Tuning a minibinder against a CBS domain-containing protein

The target is a CBS domain-containing protein from Alteromonadaceae, and the binder is an 85-residue minibinder.

Target sequence: MNINEIMSIDVKTCMPSSNLQDVAGLMWNNDCGAIPVVNELNIPLGIVTDRDIAMAAMLNQKPLWALTAAEIIQNQNLCSCQQNNSLQECLNMMKEEGVRRVIVTNADDTLAGIVSIGDVLAFTGNSISRGKKQAAQIKHEPVLSMLKHVSAHRMQPQQPLAQMEKNSE
Starting binder sequence: GDYRERLFSIFNRYINGDSDDYPAQAAAVVAFFLFRFSNRGGGGFSEEKKKFLDSLFDLLESKEASEEDLRKILEEFRELFRYRR

Backbone model:
């Protein structure tokens, strides 16, 4: 099963010079929470998420129009898969890198799409609950393993906070 | 409860307008993120996260929210929704 069967392909992009107010507008107008940052050759350099924008405004104490996508991505390790890779290979990368989204590239390294945990869950949920889509089934155990690994409540980086919260409740 | 119409008003005020109120802009993007997250896959928020979402919208719609109020709610967001990229 190839990643191109699940990935989002109508992806809006921005440039490193794009200001974050415009990037937030792209997210709103296109009902998405992540915008790849590409260069002039459409080669991905990073991703800006809606959370990144919110935190950047607070950390830099500047309005969104005074901040750029370059400032968000300057310290990112870009995680990418090629579209002919298996979904399992991409899930393993998400798990290993601790990310919830992976950029998908063409053979020439240009942007092909994005795969998110939400895309995988929607694909799996449709297969389980109603079967509205007839795409190839995703094995649930690798998805569940990845969700446990990256879950904000249970997979906080170094933080046993979830365990402390359970004890204090 | 009609978060979509409330979001439209909030986003036009702080993101599509000529605002330089960066705490309010950040809070508006957080509200957008949480609205999208709550609608995807149906998993829903805990009661604590739902109460946070309600407070966030109320604050953004208030004409009397101070910068300090906005900073406090953004810090609460950071703590409640900790995750890796």
């Amino acid at each position: 099963m190839n990643i191109n069967e699940i990935m989002s392909i109508d992806v809006k992009t921005c440039m490193p010079s794009s200001n974050l107010q415009d990037v937030a507008g792209l997210m709103w107008n296109n009902d998405c929470g992540a915008i790849p940052v590409v260069n002039e050759l459409n080669i991905p350099l990073g991703i800006v998420t809606d959370r990144d924008i919110a935190m950047a405004a607070m950390l830099n104490q500047k309005p969104l129009w005074a901040l750029t996508a370059a400032e968000i991505i300057q310290n990112q390790n870009l995680c990418s898969c090629q579209q002919n890779n298996s979904l399992q290979e991409c899930l393993n990368m998400m798990k290993e890198e601790g990310v919830r989204r992976v950029i998908v590239t063409n053979a020439d390294d240009t942007l092909a799409g994005i795969v998110s945990i939400g895309d995988v869950l929607a694909f799996t949920g449709n297969s389980i609950s109603r079967g509205k889509k007839q795409a190839a089934q995703i094995k649930h155990e690798p998805v569940l393993s990845m969700l446990k690994h990256v879950s904000a409540h249970r997979m906080q980086p170094q933080q046993p906070l979830a365990q402390m919260e359970k004890n204090s409740e | 409860g009609d978060y979509r119409e409330r979001l439209f008003s909030i986003f036009n005020r702080y993101i599509n307008g000529d605002s330089d109120d960066y705490p309010a802009q950040a809070a508006a993007v957080v509200a957008f993120f949480l609205f999208r997250f709550s609608n995807r896959g149906g998993g829903g928020f805990s009661e604590e996260k739902k109460k946070f979402l309600d407070s966030l919208f109320d604050l953004l719609e208030s004409k009397e929210a101070s910068e300090e109020d906005l900073r406090k709610i953004l810090e609460e967001f950071r703590e409640l929704f900790r995750y890796r990229r």

Every structure and every outcome described here comes from a model's prediction; nothing has been measured at the bench.

1. Round 1 makes two substitutions in the starting design, S19A and A26P. The pair is disfavored by the calculation. Binder Ser19, in the loop after helix 1, makes only slight contact with target Trp65. Binder Ala26, in helix 2, is the more engaged of the two, resting against target Ala54 and Met58. With both changes in place, the model no longer settles on a confident placement, so there are no new contacts to read. Proline tends to disturb a helix, which may be part of the trouble, but the two changes are not separated. The starting design stays the best design so far.

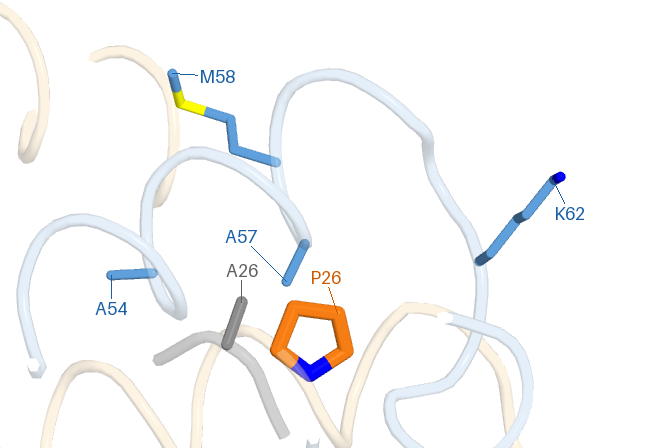
Close-up of A26P, with the old side chain in gray, the new one in orange and target residues Ala54, Ala57, Met58 and Lys62 in blue. Dashes in these pictures mark polar contacts in a single prediction; the text counts only contacts that most of the models share.

2. Round 2 tries I15R together with F33W, and the result underperforms in silico. Binder Ile15 is near the end of helix 1, where its backbone hydrogen-bonds to target Gln21. Binder Phe33, in helix 2, packs against target Asp50. Again the model loses confidence in the placement, and neither new side chain can be assigned a contact. Arginine brings charge and length where a greasy side chain sat, and that may suit the spot poorly; the round cannot say whether it or the tryptophan matters more. Nothing is carried forward.

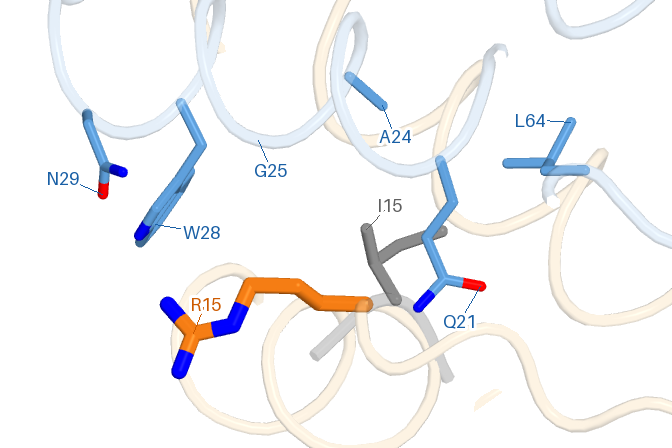
Close-up of I15R, the variant laid onto the earlier design's pose, with target residues Gln21, Ala24, Gly25, Trp28, Asn29 and Leu64.

3. Round 3 combines P23I and S38K, both in helix 2. This version outperforms the starting design in silico and becomes the best design so far. The contacts do little to explain why. Binder residue 23 only grazes target Met58, as proline and as isoleucine alike, and residue 38 has no steady target contact before or after. The pose shifts, and binder Ala26 even gives up its packing on Met58. The gain belongs to the pair, its cause unresolved.

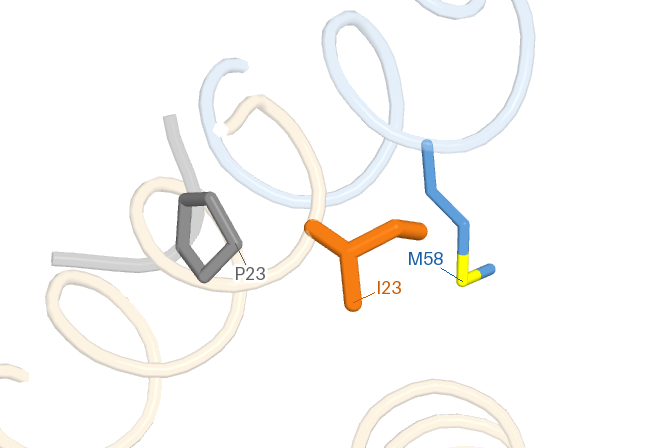
Close-up of P23I, with target residue Met58.

4. Round 4 adds D18R and V29M, and the calculation favors the result by a wide margin. Binder residue 18 lies in the loop between helices 1 and 2. As aspartate it touches target Gln21 only lightly; as arginine it packs on target Trp65. Binder residue 29, in helix 2, already meets target Asp50, Ile53 and Ala54 as valine, and methionine adds Ala24. Its longer side chain probably accounts for that extra reach. The pose moves too: binder Ile15 now packs on target Leu64, Asp20 hydrogen-bonds to Trp65, and Ile23 packs on Met58. Both substitutions are kept, with the credit still shared.

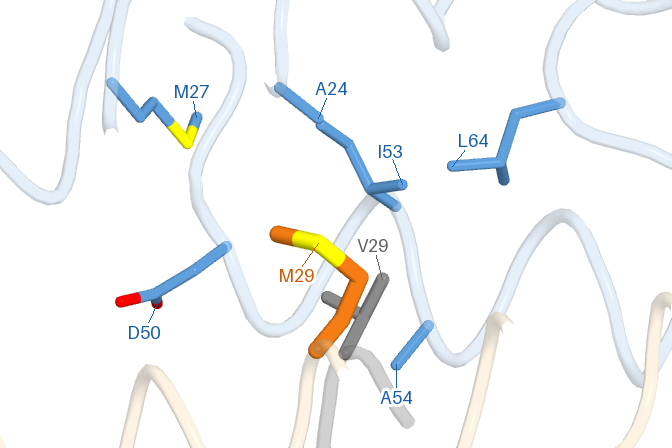
Close-up of V29M, with target residues Ala24, Met27, Asp50, Ile53, Ala54 and Leu64.

5. Round 5 is a single substitution, R4K, and it scarcely moves the prediction either way. Binder residue 4, in helix 1, sits at the margin, brushing target Trp28 as arginine and again as lysine. Both side chains are long and positively charged, so a neutral result is unsurprising. The best design so far keeps Arg4.

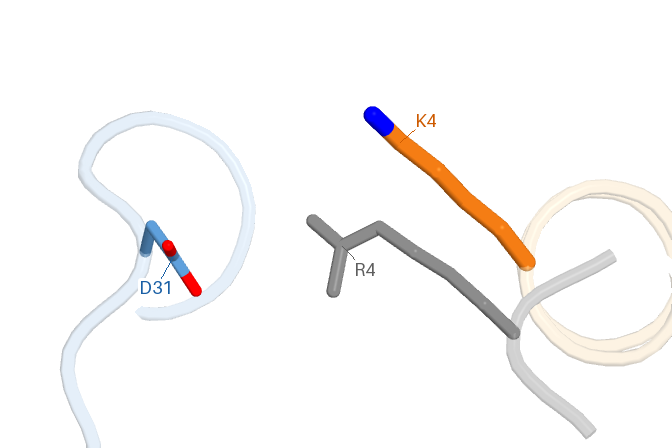
Close-up of R4K, with target residue Asp31.

6. Round 6 pairs G17V with F81L, and comes out level with the best design so far. In the loop after helix 1, binder residue 17 goes from a light touch on target Gln21 to a backbone hydrogen bond with it. Binder residue 81, in the loop after helix 4, had no steady contact as phenylalanine and packs on target Arg51 as leucine. Against these gains, the pose shifts and binder Ile15 loses its packing on Leu64. The gains and the loss may offset each other. Neither substitution is carried forward.

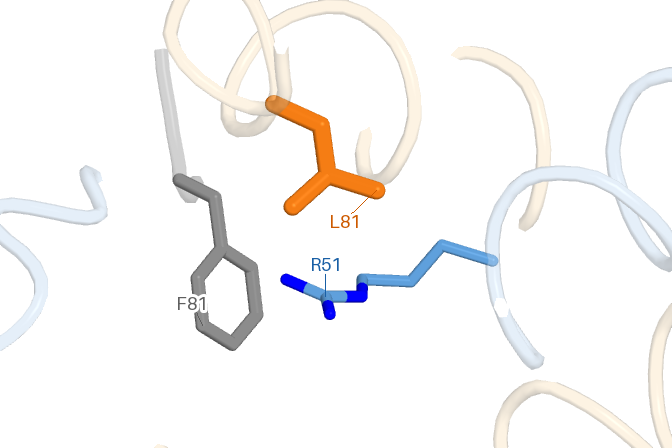
Close-up of F81L, the old binder laid onto the new pose, with target residue Arg51.

7. Round 7 changes one residue, N16L, and outperforms the best design so far in silico, taking its place. Binder residue 16 is in the loop just after helix 1. The asparagine has no steady contact there, while the leucine packs on target Trp28. A polar side chain has given way to a greasy one beside a large aromatic ring, a plausible source of the gain. The shifted pose also brings binder Tyr22 onto target Pro63, Phe77 onto Met55 and Arg78 onto Met58, while Ile15 leaves Leu64 and Ile23 leaves Met58.

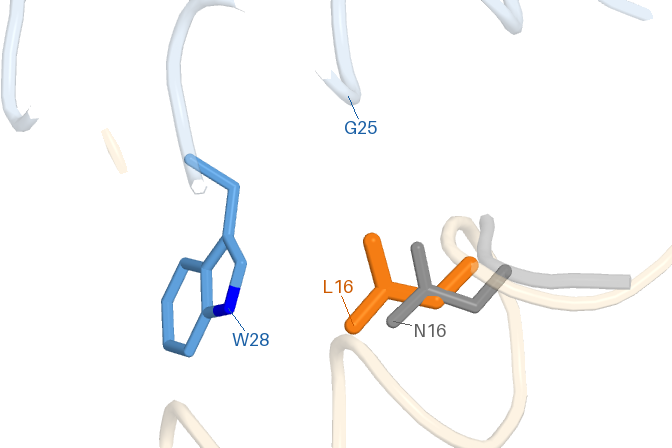
Close-up of N16L, with target residues Gly25 and Trp28.

8. Round 8 tests S46K and L80M, and the calculation sees no real difference. Residue 46, in a loop, and residue 80, in helix 4, both lack steady target contact before and after. The pose shifts somewhat, yet with neither side chain engaging the target, a flat result is what one would expect. The best design so far is unchanged.

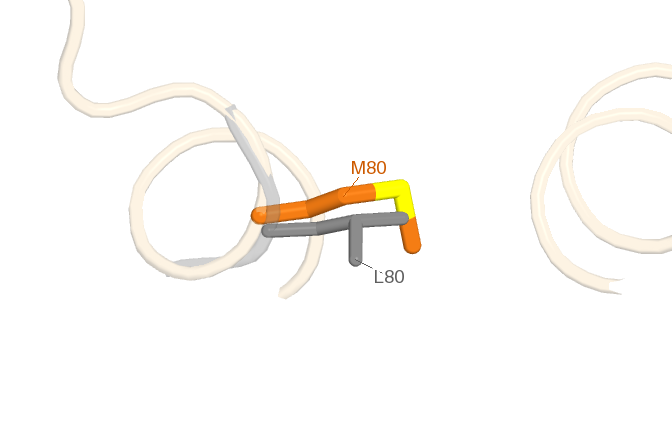
Close-up of L80M, the old binder laid onto the new pose, with no target residue close enough to be drawn.

9. Round 9 brings A26V and K50Y, and the pair is strongly disfavored by the calculation. Binder residue 26 faces target Ala54 and Met58 as alanine; as valine it meets Ala57 and Met58 instead. Residue 50, in helix 3, has no steady target contact in either form. The pose moves, and binder Leu16 loses Trp28, Gly17 loses its backbone hydrogen bond to Gln21, and Phe32 loses Cys32. New contacts, including a salt bridge from binder Arg36 to target Asp50, do not make up for it. Valine's extra bulk may be what the helix cannot absorb, though K50Y came along with it. Ala26 stays.

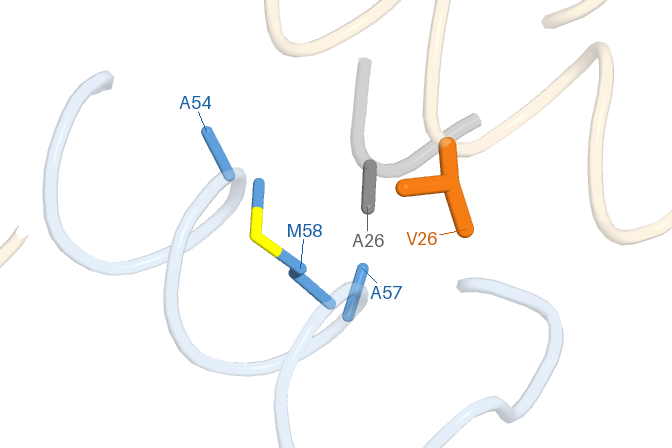
Close-up of A26V, with target residues Ala54, Ala57 and Met58.

10. Round 10 joins L7F to R85H and underperforms in silico. In helix 1, binder residue 7 packs on target Trp28 as leucine and as phenylalanine. The clearer change is in the loop near the binder's end, where the Arg85 side chain hydrogen-bonds to the backbone of target Asn77; histidine only skims Asp52 and Met164. Histidine is shorter, which may be why the bond is lost. The backbone bond from binder Gly17 to Gln21 goes as well, so the blame stays shared. Both original residues remain.

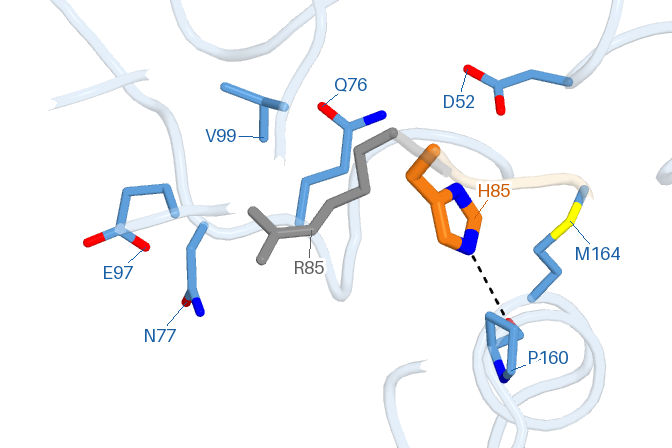
Close-up of R85H, with target residues Asp52, Gln76, Asn77, Glu97, Val99, Pro160 and Met164.

11. Round 11 substitutes R18F and R84M, for a result on a par with the best design so far. Binder residue 18 packs on target Trp65 either way. Arg84, in the loop near the binder's end, uses its side chain to hydrogen-bond to the backbone of target Gly98 and also packs there; methionine gives that up, while its own backbone bonds to Arg51. Binder Ile15 regains a backbone bond to Gln21, and Arg78 leaves Met58. Losses and gains seem roughly balanced, and the design is not replaced.

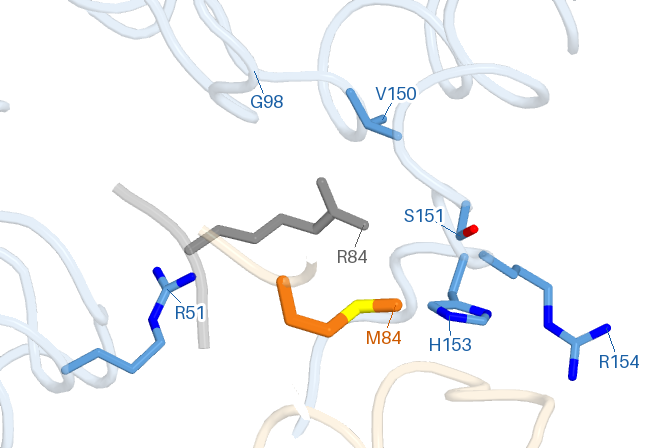
Close-up of R84M, with target residues Arg51, Gly98, Val150, Ser151, His153 and Arg154.

12. Round 12 makes R78V and R82S, and the prediction again stays about where it was. Binder Arg78, in helix 4, packs on target Met55 and Met58, whereas the shorter valine just reaches Met55. Residue 82, in the loop beyond, goes from no steady contact to a faint one with target Arg154. Elsewhere binder Tyr22 trades Pro63 for Ala57 and Met58, which may compensate. The best design so far keeps both arginines.

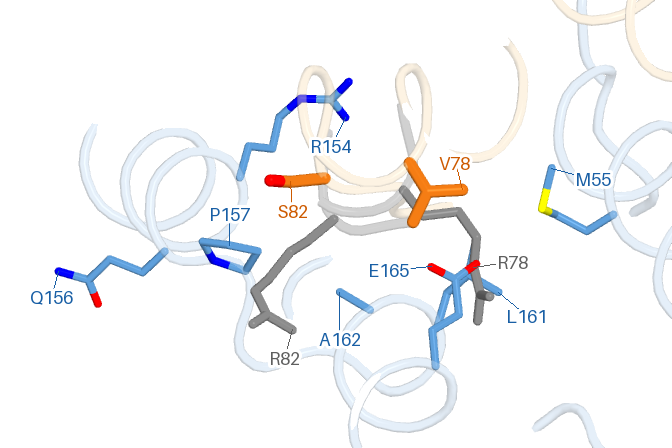
Close-up of R82S and R78V, with target residues Met55, Arg154, Gln156, Pro157, Leu161, Ala162 and Glu165.

13. Round 13 combines L74T with Y83V, and is disfavored by the calculation. Binder residue 74, in helix 4, still packs on target Met58 as threonine. Binder Tyr83, in the loop after that helix, packs on target Arg51 and hydrogen-bonds to Asp52; valine has only weak contact with Arg51 and Glu165. Valine has no hydroxyl to offer Asp52, a likely contributor, although L74T is not cleared. Neither change is kept.

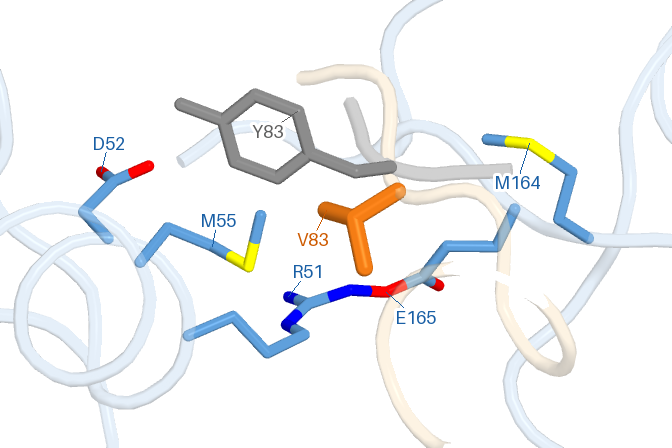
Close-up of Y83V, with target residues Arg51, Asp52, Met55, Met164 and Glu165.

14. Round 14 is R40K alone, and the calculation rates it level with the best design so far. Binder residue 40, toward the end of helix 2, forms a salt bridge with target Asp31 as arginine and as lysine. The positive charge appears to be what counts here. Arg40 stays.

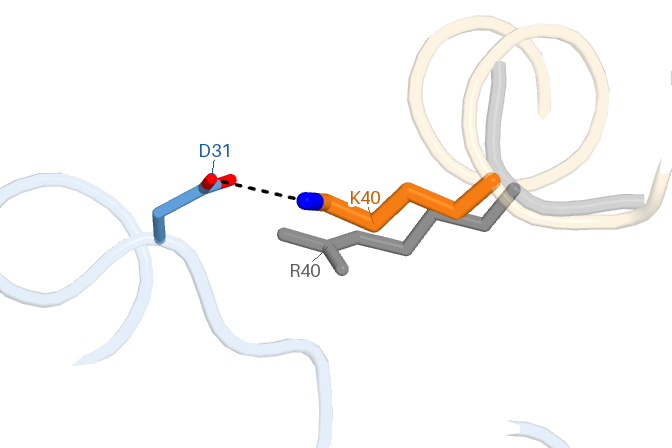
Close-up of R40K, with target residue Asp31.

15. Round 15 tests M29V by itself, and it falls far behind the best design so far in silico. Back as valine, binder residue 29 keeps target Asp50, Ile53 and Ala54 but loses Ala24. New contacts from binder Ile15 to Ala24 and from Gln25 to Gln21 do not rescue it. Because nothing else was changed, this isolates the value of methionine at 29, probably through its greater length. Met29 stays.

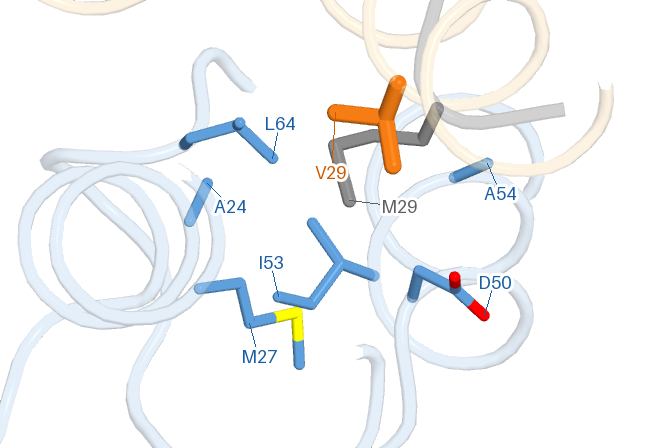
Close-up of M29V, with target residues Ala24, Met27, Asp50, Ile53, Ala54 and Leu64.

The overall best is therefore the design from round 7, carrying N16L, D18R, P23I, V29M and S38K. It is predicted, with confidence, to bind far better than the start.

Final binder sequence: GDYRERLFSIFNRYILGRSDDYIAQAAAMVAFFLFRFKNRGGGGFSEEKKKFLDSLFDLLESKEASEEDLRKILEEFRELFRYRR

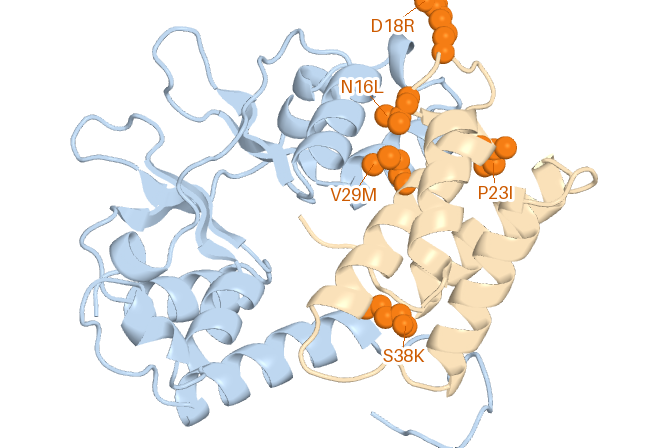
The whole final complex, target in pale blue and binder in pale orange, with the side chains that differ from the start shown as orange spheres.

What does this target want from a binder? The predictions favor greasy side chains around target Trp28, where binder Leu7, Phe8, Phe11 and Leu16 gather; leucine at 16 is supported by a round of its own. At 29, in the middle of helix 2, they favor a long, flexible, greasy side chain, and methionine clearly beats valine. At 26 they favor small alanine: proline and valine both came out behind, though each had a partner. Near target Asp31, positive charge is the thing to supply, from Arg36 and from arginine or lysine at 40. Beside Trp65, residue 18 can apparently be arginine or phenylalanine, though neither was tested alone. Near the binder's end, Tyr83 and Arg85 look worth keeping for their polar contacts, again with some doubt because their replacements came in pairs. What the predictions advise against is bulk or a helix breaker at 26, a shortened side chain at 29 and, more tentatively, charge at 15. Residues without steady target contact, such as 46 and 80, offer little to gain through the interface.